Student: The target is phage tail assembly chaperone G, with this sequence: MAISISFKVDGKMNTFKKDDIYFSDNIRAVKHTIVQSKFYNSDDPTPEKYEEMQDDFCEMIADIFNNEFSADQFKRGLSLSSHKKAEEIFTLALGGKVKKDEKEKK

The starting design is an 85-residue minibinder: NEDREFVDKALSPGGQKKIRAFLDSMESEMKKDPKYSNHLILVPVFKEEFQKIVDKPDKRTPEHSALAVRGFLKRLARLASVLEN

A model of the two together, with the target as the first chain:
Amino acid sequence: MAISISFKVDGKMNTFKKDDIYFSDNIRAVKHTIVQSKFYNSDDPTPEKYEEMQDDFCEMIADIFNNEFSADQFKRGLSLSSHKKAEEIFTLALGGKVKKDEKEKK
Amino acid sequence: NEDREFVDKALSPGGQKKIRAFLDSMESEMKKDPKYSNHLILVPVFKEEFQKIVDKPDKRTPEHSALAVRGFLKRLARLASVLEN
Repeated sequence: MAISISFKVDGKMNTFKKDDIYFSDNIRAVKHTIVQSKFYNSDDPTPEKYEEMQDDFCEMIADIFNNEFSADQFKRGLSLSSHKKAEEIFTLALGGKVKKDEKEKK
Repeated sequence: NEDREFVDKALSPGGQKKIRAFLDSMESEMKKDPKYSNHLILVPVFKEEFQKIVDKPDKRTPEHSALAVRGFLKRLARLASVLEN
């Protein structure tokens, strides 16, 4: 399944593409799911712990795209309005389904 | 109070049984096909997270508990979507 993501690098929109989602991508998505579970079950969620979890999300996306960009480039360049696409890529890497109309995130 | 009502329903004995039954059903479906071997690792992780949510109600505000439960259910739905056709 071909995927793509677009975000700003040095002030210019760039589009990065990947031909398919591979087994290593699935493993990486499983790993991030564990990281999420650790954060959301914390009795004392701090901004630092939240950032660590989100940094791992950005690392996962970079890994999925074969590190054609760094996690930091992605973190700095992705608009909040485009975050939905990154969440869809995570779902697809996990082997899940993304619905055609309005992706439900509940 | 909306958060309290949601939490009370989800974490009631009946709500807990429904969530645990869903996790068991998902695990059973995943065991039927080796393509889900990586996902099977996640089932005990989700079970442990849910148990911790259940075990710590007195240390959380209703808003904090609702966040934990809603976040858990959102992530569970993502995992469960792996079994959708």

How does it sit on the target?

Tutor: All the structures and binding effects we discuss are inferred by computation, not observed in experiments. The binder mainly uses its third and fourth helices. On helix 3, N38, L42 and F46 lie along the target from F23 to I34, while E49 and K52 meet it around N41. On helix 4, R75 rests against target Q36 and Y40, and R78, S81 and V82 engage a second stretch of the target, from E87 to K97.

Student: The first step is F50→L, at a helix 3 position with no lasting target contact. I'm curious whether it leaves the target bound more firmly than the starting design does.

Tutor: No, it is predicted to bind about as firmly. Leucine makes no consistent contact either, so this position seems to accept either hydrophobic side chain. The start remains our working design, the one each mutation is built on and compared with.

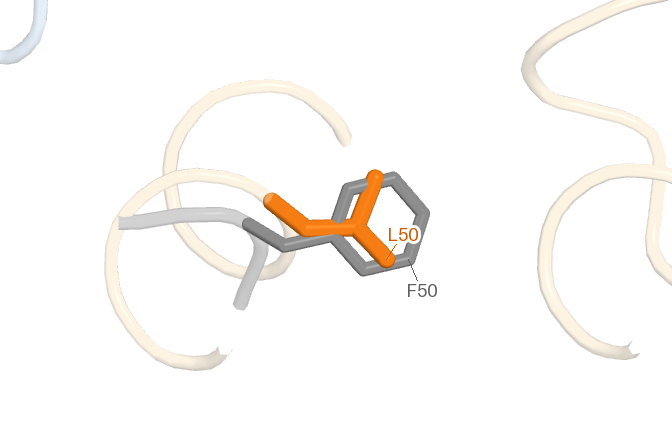
F50→L is shown with the old side chain gray and the new one orange; target residues, blue in close-ups, are too distant to appear here. Dashes in these pictures mark polar contacts in a single prediction; the description keeps to bonds found in a majority of the models.

Student: V82, on helix 4, sits against target L94 and G95. Would V82→L strengthen the binder's grip?

Tutor: No, the predicted grip is far weaker, so valine stays. Leucine touches the same residues, and the contacts alone don't explain the loss. Possibly the longer side chain fits poorly so near the target backbone.

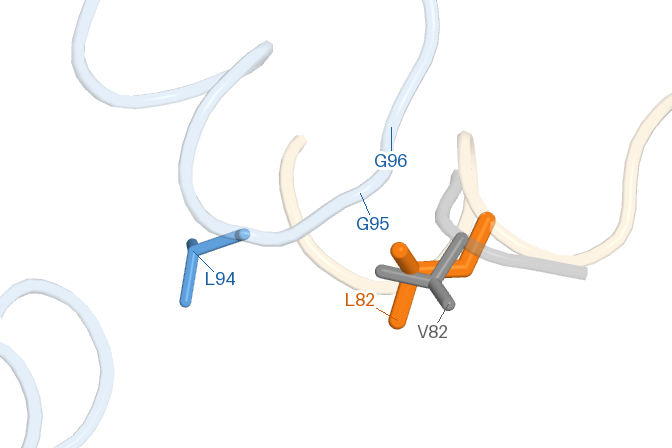
V82→L is shown with target L94, G95 and G96.

Student: A68, also on helix 4, has no regular partner on the target. Assess whether A68→D damages binding.

Tutor: It does: predicted binding suffers badly, and alanine is kept. The variant cannot be placed reliably on the target, so its contacts are unknown. Aspartate favors helices less than alanine and is costly to bury, and either property might unsettle this region.

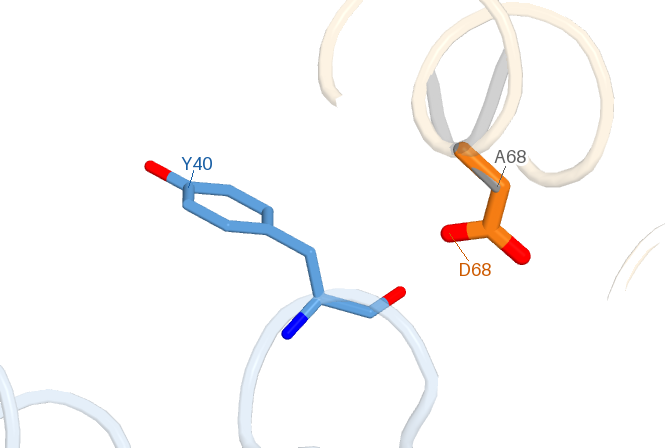
A68→D is shown near target Y40, with the variant laid onto the earlier design's pose.

Student: E49, on helix 3, hydrogen-bonds to target S37 and leans on N41. Is binding impaired by E49→S?

Tutor: Not at all; it is predicted to be enhanced, and E49→S enters the working design. Serine forms a hydrogen bond with target N41. A short, neutral side chain may fit these uncharged polar neighbors more comfortably than a long, charged one.

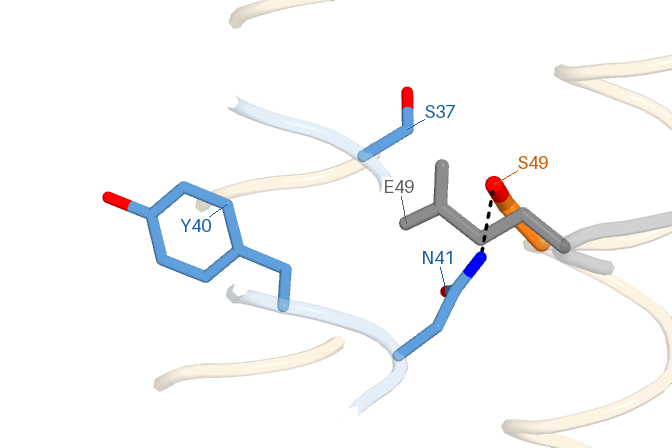
E49→S is shown with target S37, Y40 and N41.

Student: S81, on helix 4, now touches target G96 and hydrogen-bonds to the backbone of K97. Is the S81→E variant predicted to bind less well than the working design?

Tutor: Yes, weaker binding is predicted, so serine stays. Glutamate meets target T91 and forms a salt bridge with K99. Elsewhere, binder R60 and H64 gain contacts along target N41 to D43. But the bond to the target's K97 backbone and the G96 contact disappear, which may cost more than the new interactions repay.

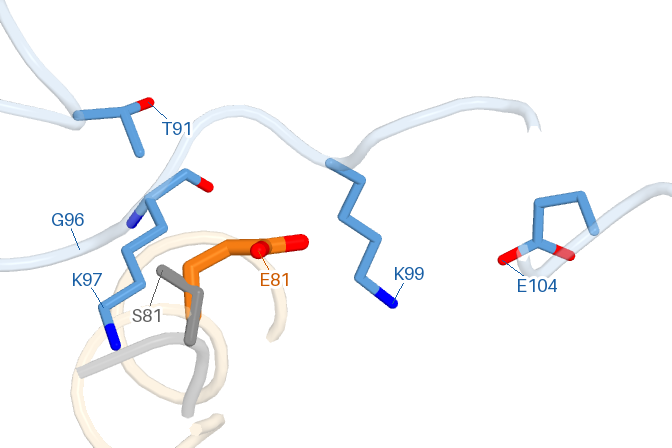
S81→E is shown with target T91, G96, K97 and K99.

Student: Take that same serine, beside target G96 and K97. Estimate whether S81→R improves, impairs or maintains binding.

Tutor: It likely maintains binding, by the prediction, and the working design is unchanged. Arginine lies against target T91 and keeps hydrogen bonding to the K97 backbone, including through its own backbone. Binder S49 also gains a bond to target S37. Together with the glutamate result, this suggests that length is tolerated here, and that keeping the backbone link or avoiding negative charge matters more.

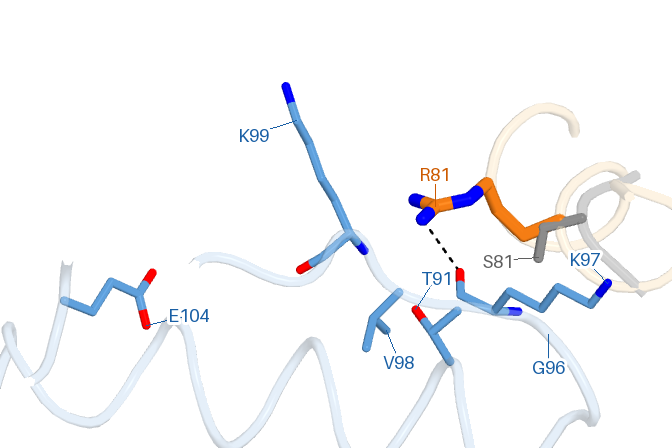
S81→R is shown with target T91 and G96 through K99.

Student: R78, on helix 4, forms a salt bridge with target E87, hydrogen-bonds to T91 and lies across F90, T91 and L94. I'd appreciate your insight on whether R78→N holds the target more firmly.

Tutor: No, it is predicted to hold far less firmly, and arginine stays. Asparagine keeps only the bond and packing with target T91. Arginine offers both a long stem for hydrophobic neighbors and a positive tip for the acid, and asparagine probably replaces neither.

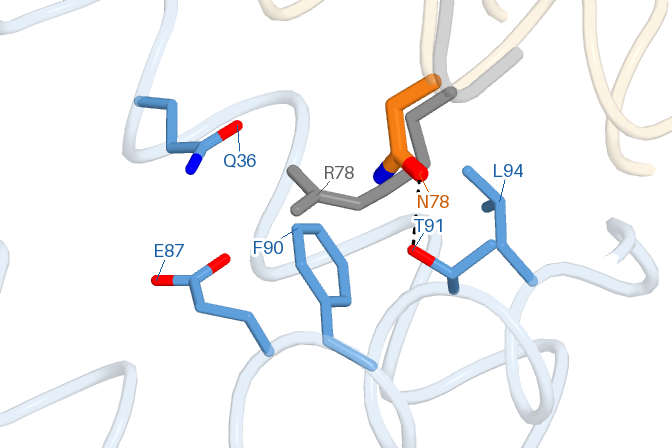
R78→N is shown with target E87, F90, T91 and L94.

Student: L42, on helix 3, nestles among target V30, T33 and I34. Would L42→P strengthen the grip?

Tutor: No, it greatly weakens the modelled grip, and leucine is retained. No dependable arrangement of the complex emerges. Proline lacks the backbone hydrogen that a helix needs for bonding, so it probably distorts helix 3 while also removing a good match for this largely hydrophobic patch.

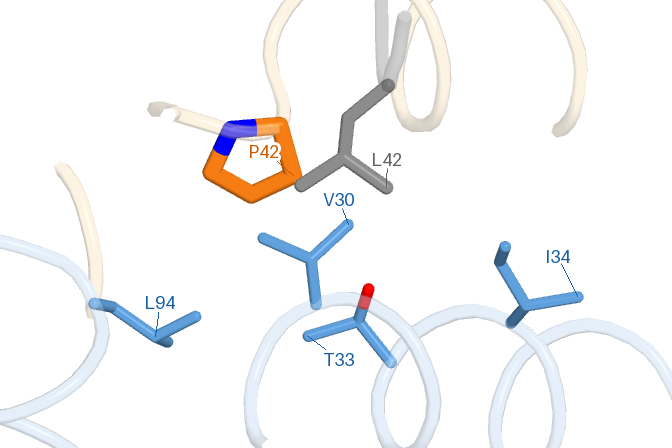
L42→P is shown with target V30, T33, I34 and L94.

Student: E84, in the loop at the binder's end, makes a salt bridge with target K99. Assess whether E84→P damages binding.

Tutor: It doesn't; computed binding is about the same, and the mutation is not carried forward. Proline only grazes target K97, while the backbone of binder L83 gains a hydrogen bond to that lysine. The salt bridge may be worth little, or the new bond may offset its loss. Proline is also usually easier to accommodate outside a helix.

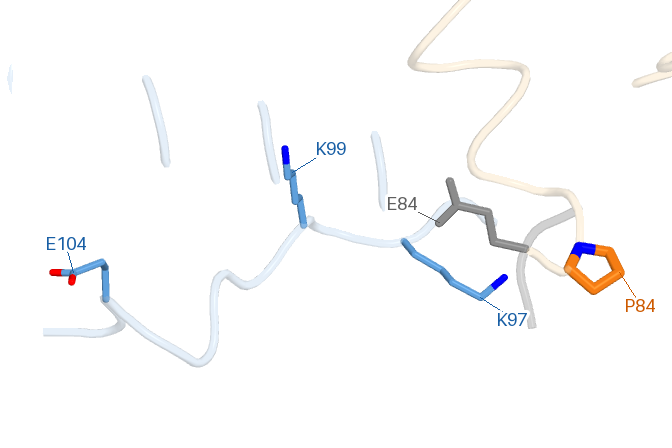
E84→P is shown with target K97, K99 and E104.

Student: Back on helix 3, S49 hydrogen-bonds to target N41. Is binding impaired by S49→L?

Tutor: Yes, severely impaired in the prediction, so serine remains. Leucine presses against target S37 and N41 without the hydrogen bond, and binder S81 loses touch with target G96. A bulky nonpolar group seems ill suited to this polar spot and may shift the binder.

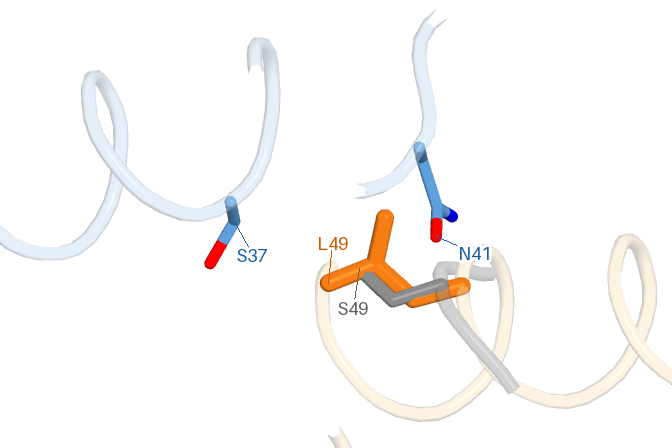
S49→L is shown with target S37 and N41.

Student: R75, on helix 4, rests on target Q36 and Y40. Would the R75→M variant be expected to bind less well?

Tutor: No, better binding is expected, and R75→M joins E49→S in the working design. Methionine keeps both partners and adds target S37. Binder S49 and I53 also settle against target N41, and binder H64 bonds to the backbone of target S42. The arginine had no salt bridge with the target, so a flexible, uncharged chain plausibly provides the packing without the cost of burying a charge.

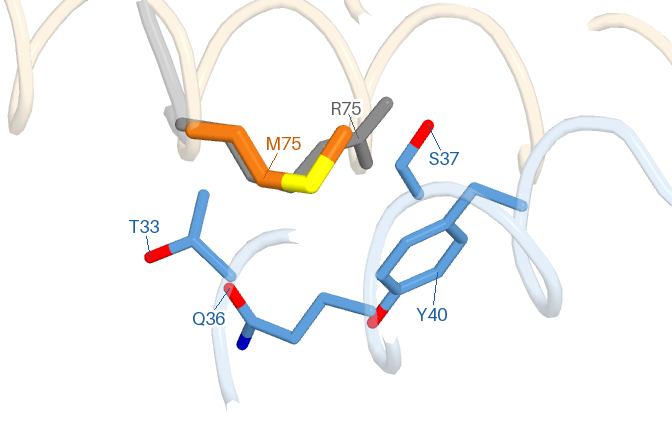
R75→M is shown with target T33, Q36, S37 and Y40.

Student: Binder R78 still engages target E87, F90, T91 and L94. Estimate whether R78→H improves, impairs or maintains binding.

Tutor: It is predicted to impair binding heavily, so arginine is kept. The variant's placement is too uncertain to describe contacts. Histidine is shorter and mostly neutral, so, like asparagine, it probably lacks the reach and charge this site calls for.

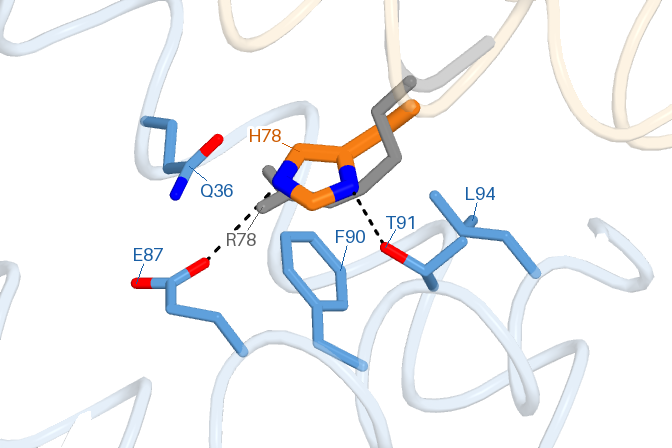
R78→H is shown with target E87, F90, T91 and L94.

Student: K56, in a binder loop, lies against target D43 and forms a salt bridge with it. I'm curious whether K56→V leaves the target more firmly bound.

Tutor: No, about as firmly in the prediction, and lysine stays. Valine scarcely reaches target D43, so the salt bridge appears dispensable. Charge pairs exposed to water often contribute little, which may be the case here.

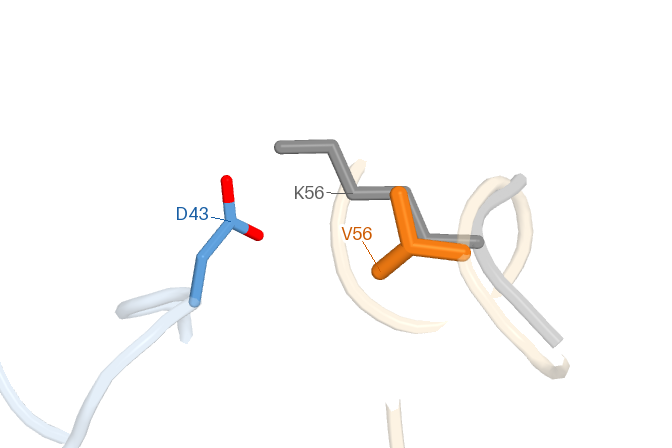
K56→V is shown with target D43.

Student: Binder S49 now hydrogen-bonds to target S37 and N41 and sits against the latter. Would S49→E, restoring the original residue, strengthen the grip?

Tutor: No, the computed grip weakens sharply, and serine is retained. Glutamate still touches and bonds to target N41, but the S37 bond is gone. Since both glutamate and leucine fare worse than serine, small size is a likely part of its advantage.

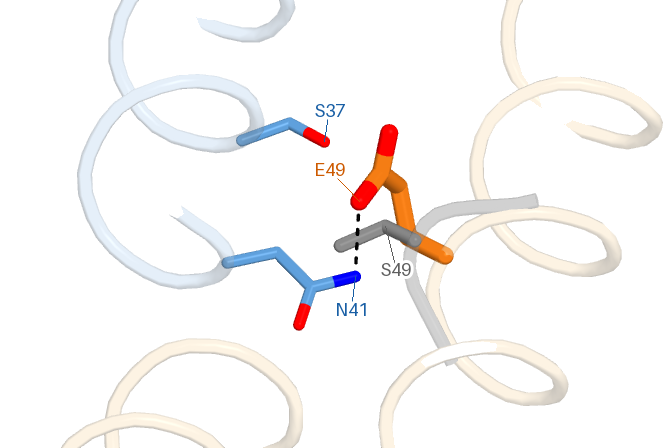
S49→E is shown with target S37 and N41.

Student: G71, on helix 4, only brushes target Y40. Assess whether G71→I damages binding.

Tutor: It does; modelled binding suffers greatly, so glycine stays. Isoleucine makes fuller contact with target Y40, and binder S81 gains packing against target K97. However, binder S49 and I53 lose their packing against target N41, and binder H64 loses its bond to target S42. The added bulk may act as a wedge, holding nearby surfaces apart.

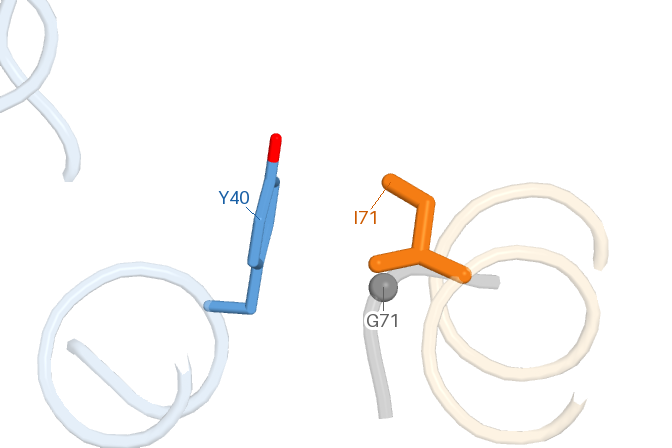
G71→I is shown with target Y40.

Student: H39, on helix 3, hydrogen-bonds to target N26 and to the backbone of L94, and also rests against that leucine. Is binding impaired by H39→Q?

Tutor: Not at all; predicted binding is enhanced, and the working design takes H39→Q. Glutamine keeps only the bond to the target's L94 backbone, so the contacts don't account for the gain. Its flexible amide might make that bond with less strain.

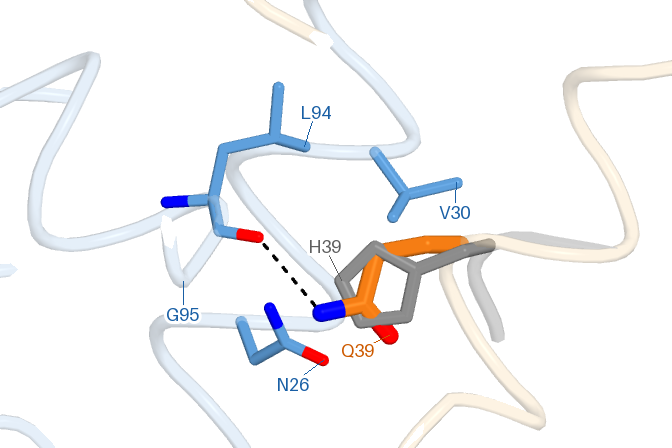
H39→Q is shown with target N26, V30, L94 and G95.

Student: Which design comes out best overall?

Tutor: The one carrying H39→Q/E49→S/R75→M. It is predicted to bind far better than the start, and its interface is modelled with confidence. Its sequence is: NEDREFVDKALSPGGQKKIRAFLDSMESEMKKDPKYSNQLILVPVFKESFQKIVDKPDKRTPEHSALAVRGFLKMLARLASVLEN

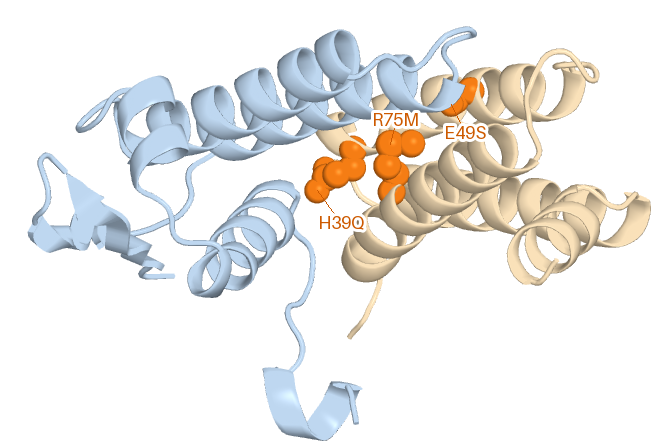
The final complex is shown with the target pale blue, the binder pale orange and the side chains of H39→Q/E49→S/R75→M as orange spheres.

Student: So what does this target want from a binder?

Tutor: The predictions favor two intact helices spanning both stretches of the target. On binder helix 3, they favor hydrophobic L42 against target V30, T33 and I34, a small polar serine at 49 beside target N41, and glutamine at 39 bonding to the target's L94 backbone. On helix 4, they favor uncharged M75 against target Q36, S37 and Y40, and long, positive R78 reaching target E87 across F90, T91 and L94. Binder position 82 does better with compact valine than with leucine, and 81 with a residue that keeps the link to the target's K97 backbone.

Binder positions 50, 56 and 84 tolerate the substitutions tried. The predictions argue against proline at 42, aspartate at 68, glutamate at 81, shorter residues at 78, and extra bulk at 49, 71 or 82, even where a larger side chain makes a new contact.